The target is a bacterial pyridoxamine 5'-phosphate oxidase N-terminal domain-containing protein.

Target sequence: MDKLTTKLLTHQNECTISWITRDGSPASTVVSFIWEDGAIWMTALSASARVGAIRRDPRISVVVSGKGCKVGDTRCVSMRGRCEILDSAEIRDWFFPRFSRKVLHKSRMGASMMAKAMNSPGNLVLKFTPEKTIPYDARRAMQVANFLP

Starting binder: DEDEDDAEIVRELEKMKDMSPEELEAYFEKILEDNGVSGEAAEQFRQVMQKFIAVVYRDGNFEEVIELLLD

Predicted starting complex, target first:
């Protein structure tokens, strides 16, 4: 994984997650995430549609945009891979402090409150492991297109 | 460092000590705005903060909140 992709995953706080619905159609939403141990970690309520979908078929897509990020607003990374649903107190104790600190990085009080309140069995932890990663930069793509007739 | 985190939490809570419920809601909304939080995380944070405001104003125990957050 190249340096620019790693910087984007470290600095950006939100991503788009897409899953496979029962009829085979894609569905998507925007969620907060952390990048740790070569994986994108997220949370979801146990009753959510995406949890049900991931239990049926763990293949998902994740896109992380450079919008609002110092890495550059013309960049994004598209990833395909598999998502695990994790439901243990040990994983929640590890995840929620880190997640809340990244989401509320400018308020340690806010992060502490969120971490303690969200750490409950109804909030599942999702671990997405990338299997294919495609970085994109519109600035470079436009430079190439302008060069070709 | 856990000691520096605790000190920052206490400082932030001290800013809130004399706020009305309306001022607290505005303070918490500014936290969301300053951190660029939206969607599910924003709603989760709002629900946590509404419980915080209720405890502070119904029970009047600001020190209990501090202990909870530093625990």

All structures and binding effects described here were computed, and none was measured.

## Trial 1: Glu12 and three leucines

Glu12Gln/Leu13Ile/Leu32Tyr/Leu69Lys was predicted to strongly destabilize the complex, so the starting design remained the incumbent. The binder's Leu69 had rested against target Met109, Ser112 and Met113, whereas lysine found no steady partner. Gln12 lost glutamate's hydrogen bonds to target Ser107 and the Met109 backbone, and Ile13 lost touch with that methionine. Although Tyr32 reached target Met114, the binder shifted, plausibly because its hold around Met109 had loosened.

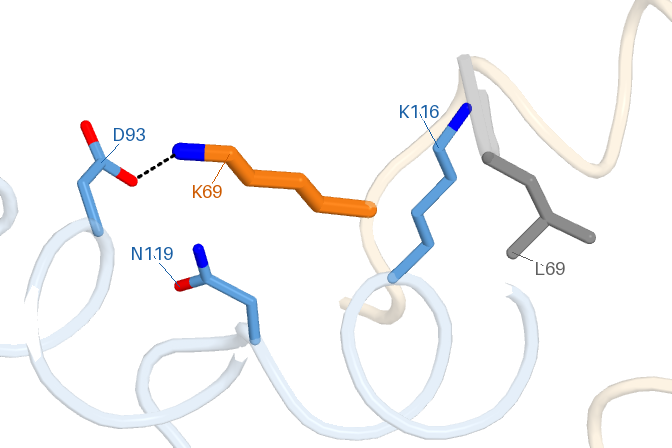
Leu69Lys near target Asp93, Lys116 and Asn119, with the old binder laid onto the new pose (old side chain gray, new one orange, target residues blue). These views use one predicted model apiece and draw its polar contacts as dashes; the discussion ignores those that don't recur across predictions.

## Trial 2: Two loop positions

Asp18Asn/Val37Thr was predicted to be harmless but offered no gain, and was not kept. Binder position 18 had no steady target contact either way. Threonine, shaped much like valine, preserved the packing against target Val103 and added a hydrogen bond to its backbone.

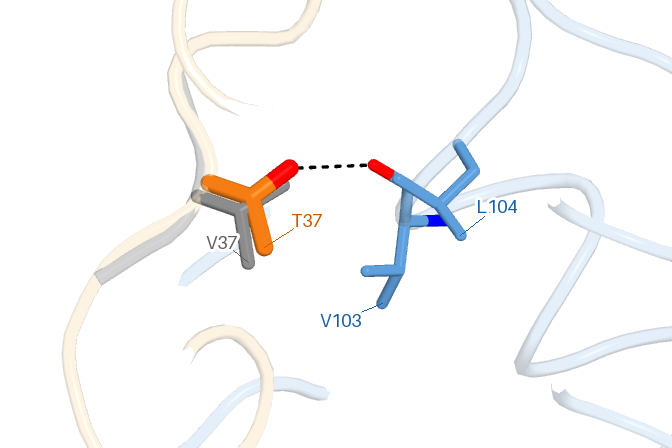
Val37Thr beside target Val103 and Leu104.

## Trial 3: Two new rings

Ile31His/Glu40Tyr made the design far less likely to bind, by the model. The binder's Ile31 had leaned on target Ser107, and Glu40 had formed a salt bridge with target Arg50, which neutral tyrosine cannot reproduce. The variant could not be placed reliably, leaving its contacts unknown.

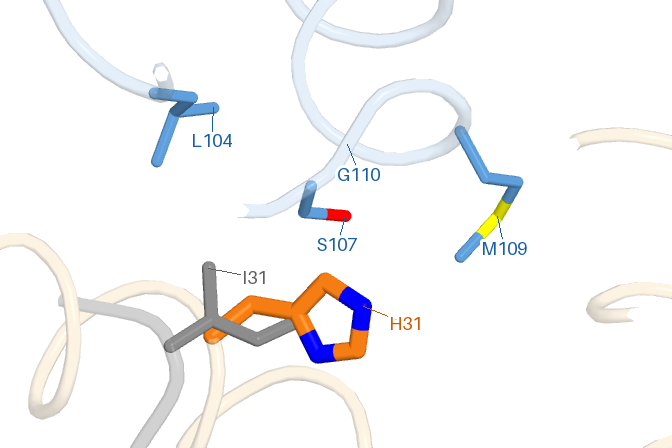
Ile31His with target Leu104, Ser107, Met109 and Gly110.

## Trial 4: Neighbors in helix 3

Val48Ile/Met49Ser was predicted to stabilize the complex and became the incumbent. Ile48 met target Met113 and Ala117 as valine had, while binder position 49 only grazed Met113 before and after. Isoleucine's extra carbon may fill this nonpolar patch better, but neither substitution was tried alone.

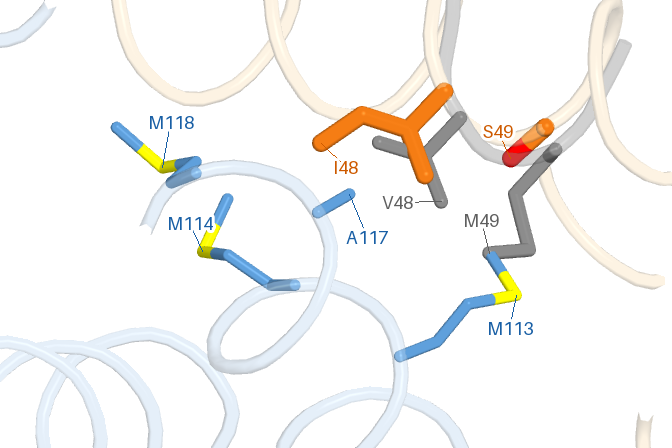
Val48Ile/Met49Ser with target Met113, Met114, Ala117 and Met118.

## Trial 5: Positions 21 and 37

The predicted effect of Pro21Ala/Val37Thr was neutral, and the incumbent stayed. Binder position 21 had no steady partner, and Thr37 again bonded to the backbone of target Val103. That hydrogen bond may only repay the cost of taking a hydroxyl out of water.

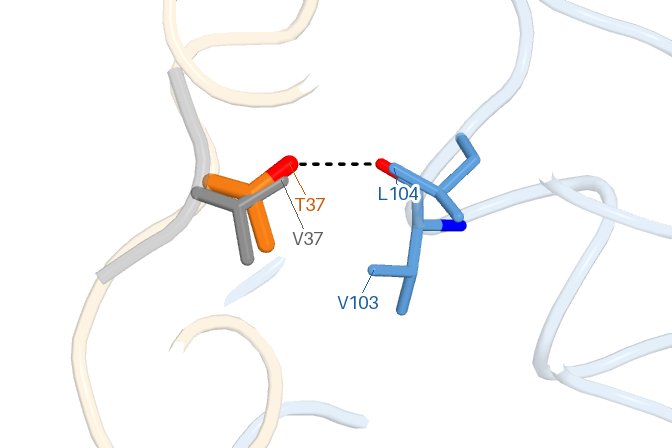
Val37Thr next to target Val103 and Leu104.

## Trial 6: Across three helices

Ile31Met/Ile48Gln/Leu68Ile/Leu69Gln was predicted to be very harmful. Gln69 kept a backbone hydrogen bond to target Ser112 but lost leucine's packing against Met109, Ser112 and Met113. Gln48 set a polar amide against target Met113 and Ala117, Met31 additionally reached target Gly110, and position 68 still only brushed target Lys116. Weaker hydrophobic packing is a reasonable explanation.

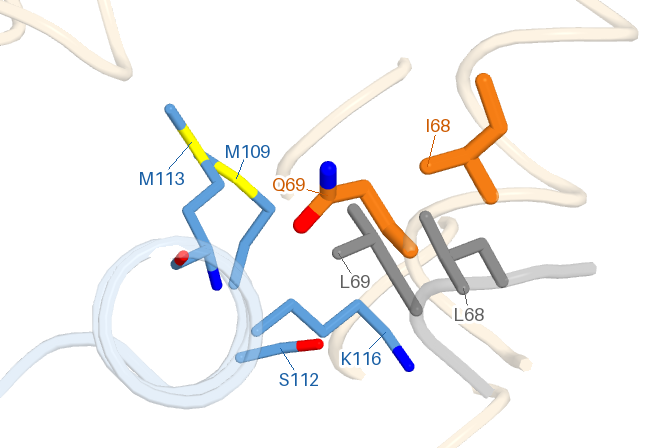
Leu69Gln/Leu68Ile with target Met109, Ser112, Met113 and Lys116.

## Trial 7: A loop and the C-terminus

Ser38Thr/Asp71Ser left the design about as likely to bind, by the model, and was set aside. Thr38 retained serine's hydrogen bond to target Glu14 and added one through its backbone. Binder residue 71 held target Lys116 through its own backbone either way, which may make its side chain less important.

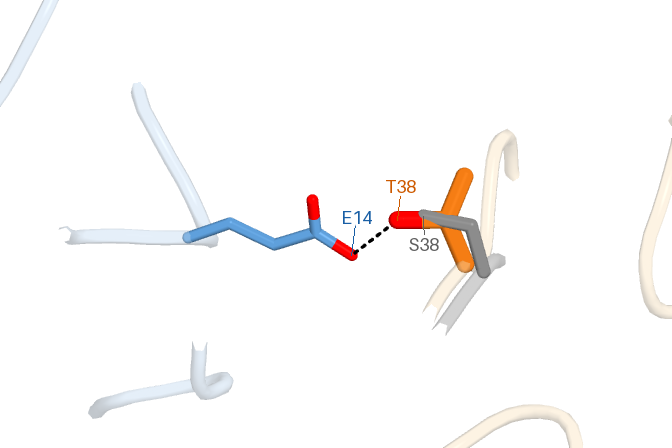
Ser38Thr beside target Glu14.

## Trial 8: Positions 31 and 69

Ile31Gln/Leu69Arg was predicted to destabilize the complex severely. Gln31 still touched target Ser107. Arg69, however, exchanged all of leucine's contacts with target Met109, Ser112 and Met113 for a backbone hydrogen bond to Lys116. Like lysine and glutamine, arginine seems too polar for this methionine-rich surface.

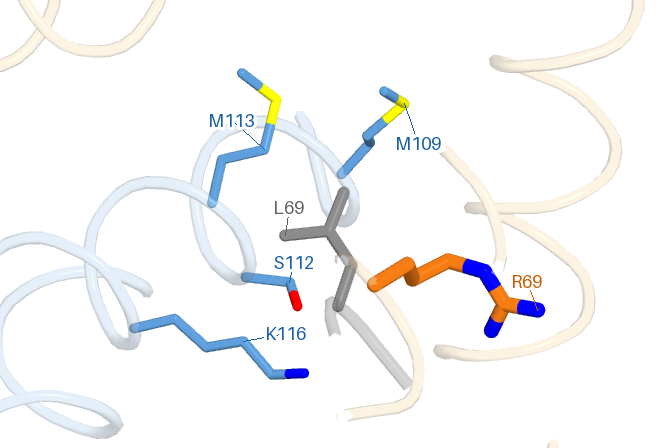
Leu69Arg with target Met109, Ser112, Met113 and Lys116.

## Trial 9: Nonpolar swaps

With Val37Met/Phe52Ile, the design was less likely to bind, by the model. Met37 extended beyond target Val103 to Leu104 and Met114, while the binder's Phe45 lost its contact with Met114. Ile52 still met target Met113. The longer Met37 may have competed with Phe45, or isoleucine may have covered Met113 less well than a ring.

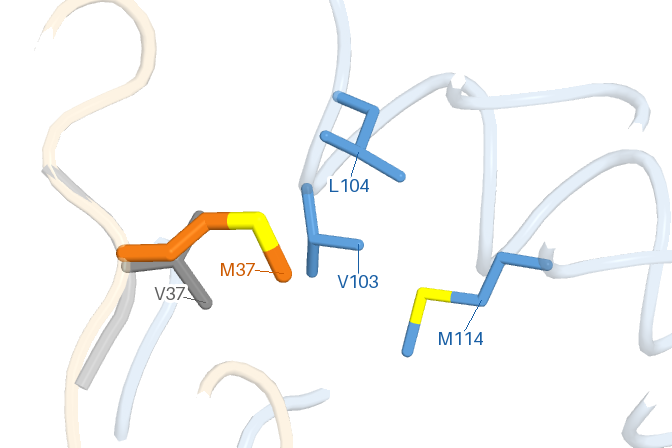
Val37Met with target Val103, Leu104 and Met114.

## Trial 10: Helices 1 and 4

Ile9Glu/Leu68Tyr was predicted to be harmful. Glu9 stayed against target Met109 and gained a hydrogen bond to Ser112, but stopped touching Arg108. Tyr68 engaged target Lys116. Elsewhere, the binder lost Asp5's salt bridge to target Arg101, Glu8's contact with target Arg108 and Leu69's backbone bond to target Ser112. These losses apparently outweighed the gains.

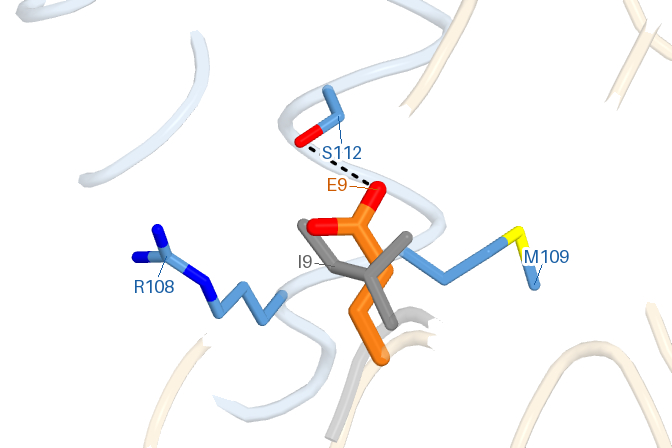
Ile9Glu with target Arg108, Met109 and Ser112.

## Trial 11: Revisiting 38 and 71

Met16Ile/Ser38Thr/Gln44Asp/Asp71Ser was predicted to be helpful, and all four substitutions were carried forward. Ile16 and Asp44 kept their predecessors' contacts with target Met109 and Met118, respectively. The backbones of binder Thr38 and Gly39 now bonded to target Glu14, and Glu40 gained a backbone-to-backbone hydrogen bond with target Val30 and packing against Val31.

This suggests a closer fit against the target's strands. Since Ser38Thr/Asp71Ser alone had been neutral, the gain probably required Met16Ile, Gln44Asp or both.

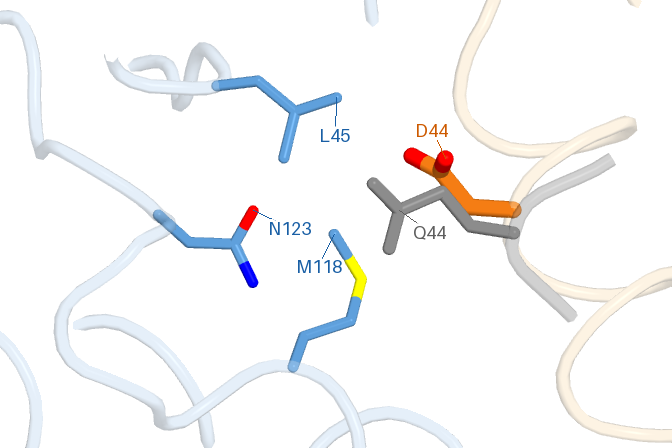
Gln44Asp with target Leu45, Met118 and Asn123.

## Trial 12: Tyrosines and glutamates

Glu12Tyr/Ile31Tyr/Gly39Glu/Ser71Glu was predicted to be highly harmful, and no dependable binding arrangement emerged. The binder's Glu12 and Ile31 had both contacted target Ser107, where two bulky rings may not fit. Glu39 also put a negative charge where glycine had bonded to the target's acidic Glu14.

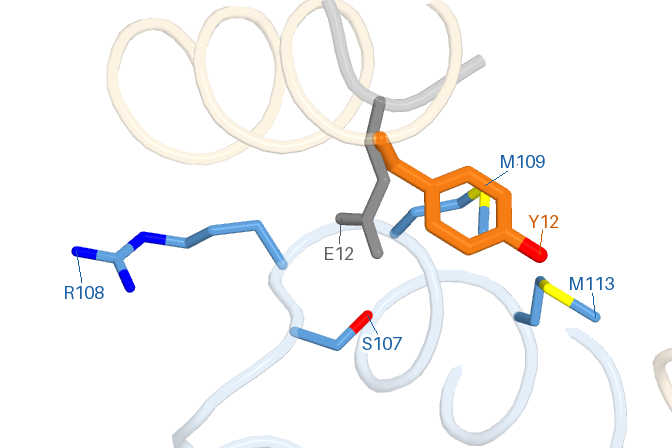
Glu12Tyr near target Ser107, Arg108, Met109 and Met113, with the variant laid onto the earlier design's pose.

## Trial 13: Ile9 and the approach to helix 3

Ile9Gln/Thr38Asp/Gly39Phe/Ala41His was much less likely to bind, by the model, and its placement was too uncertain to assign contacts. Asp38 might repel target Glu14, threonine's former partner, while rings at binder positions 39 and 41 might crowd the interface. Gln9 also replaced a nonpolar side chain that had lain against target Arg108 and Met109.

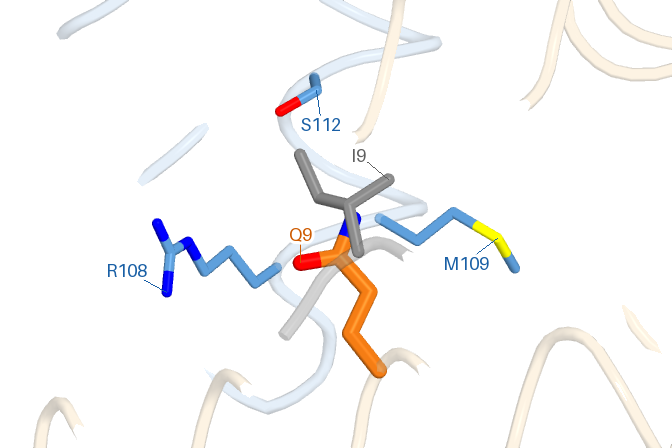
Ile9Gln with target Arg108, Met109 and Ser112.

## Trial 14: Two reversions and two new residues

Asp5Glu/Phe28Val/Thr38Ser/Asp44Gln was predicted to destabilize the complex. Glu5 preserved the salt bridges to target Arg101 and Arg108, but the smaller Val28 lost phenylalanine's contacts with target Met109 and Met113. Ser38 and Gln44 kept their partners, yet the strand contacts that binder Gly39 and Glu40 had gained in trial 11 disappeared. Either loss could explain the decline.

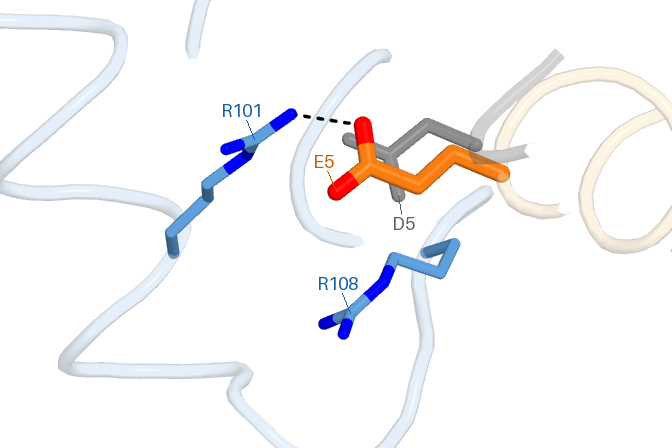
Asp5Glu with target Arg101 and Arg108.

## Trial 15: Positions 9 and 40

For Ile9Glu/Glu40Trp, the prediction was a large destabilization, with no trustworthy bound structure. The binder's Glu40 had engaged target Val30, Val31 and Arg50, and bulky, neutral tryptophan cannot replace its salt bridge. Glu9 may share the blame, having also appeared in the harmful trial 10.

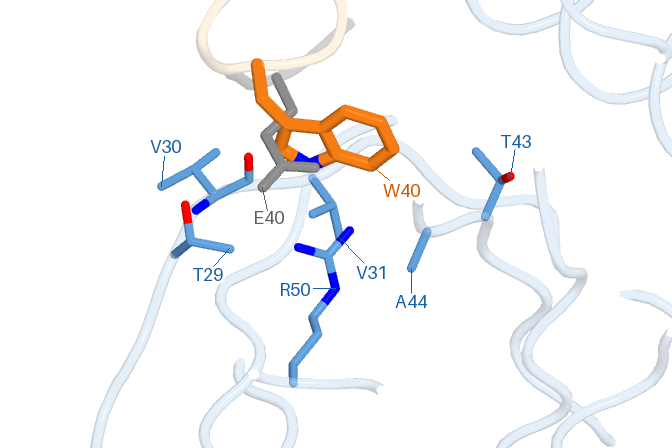
Glu40Trp near target Val30, Val31 and Arg50, with the variant laid onto the earlier design's pose.

## Trial 16: From helix 2 to helix 3

Ile31Ser/Asp34Tyr/Gly39Ala/Asp44Val made binding far less likely, by the model. The replaced residues had contacted target Ser107, Lys106, Glu14 and Met118, respectively. Serine offers less packing surface than isoleucine, and the loop may need glycine's flexibility, but without a reliable pose the cause stayed unresolved.

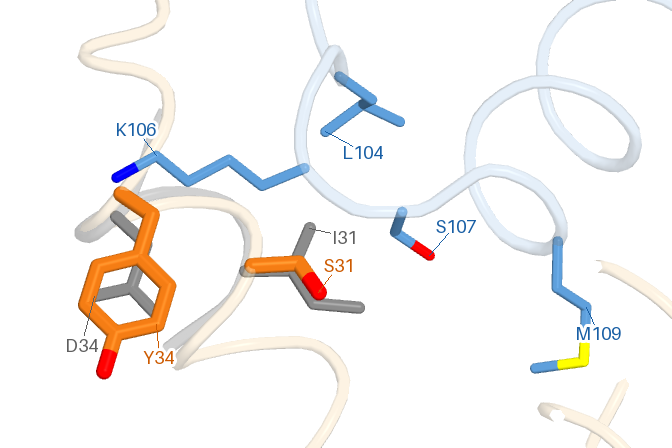
Asp34Tyr/Ile31Ser with target Leu104, Lys106, Ser107 and Met109.

## Trial 17: Along helix 4

Asn61Gly/Leu68Ile was predicted to stabilize the complex and was adopted. Binder position 61 had no steady target contact before or after, and isoleucine, like leucine, only skimmed target Lys116. The contacts do not explain this gain.

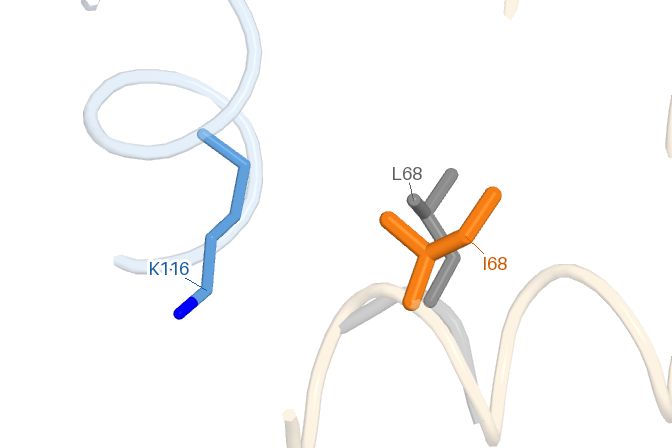
Leu68Ile beside target Lys116.

## What the predictions favor

The best design came from trial 17 and was far more likely to bind than the start, by the model. It carried Met16Ile/Ser38Thr/Gln44Asp/Val48Ile/Met49Ser/Asn61Gly/Leu68Ile/Asp71Ser.

Final binder: DEDEDDAEIVRELEKIKDMSPEELEAYFEKILEDNGVTGEAAEDFRQISQKFIAVVYRDGGFEEVIEILLS

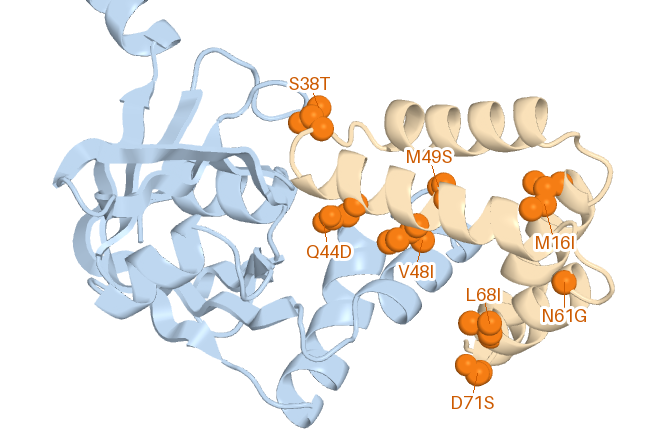
The final complex, with the target pale blue, the binder pale orange and side chains that differ from the start as orange spheres.

The predictions favor a hydrophobic face against the target's methionine-rich helix. Binder Ile9, Leu13 and Ile16 covered target Met109, while binder Phe28, Phe45, Ile48, Phe52 and Leu69 gathered around target Met113. Ile31 and a compact residue at 37, valine or threonine, met target Ser107 and Val103, respectively.

Around that face, they favor matched polar groups: acids at binder positions 5 and 40 for the target's arginines, and Glu12, Asp34 and Asn35 for hydrogen bonds along target residues 105 to 109. Thr38 and Gly39 suited target Glu14, with the fullest strand contacts appearing in designs that also had Asp44.

Because substitutions always came in groups, single-position lessons remain inferences. Still, the predictions argue against polar or charged residues at binder positions 9 and 69, smaller side chains at 28 and 52, aromatic rings at 40, and replacing Glu12, Ile31 or Gly39.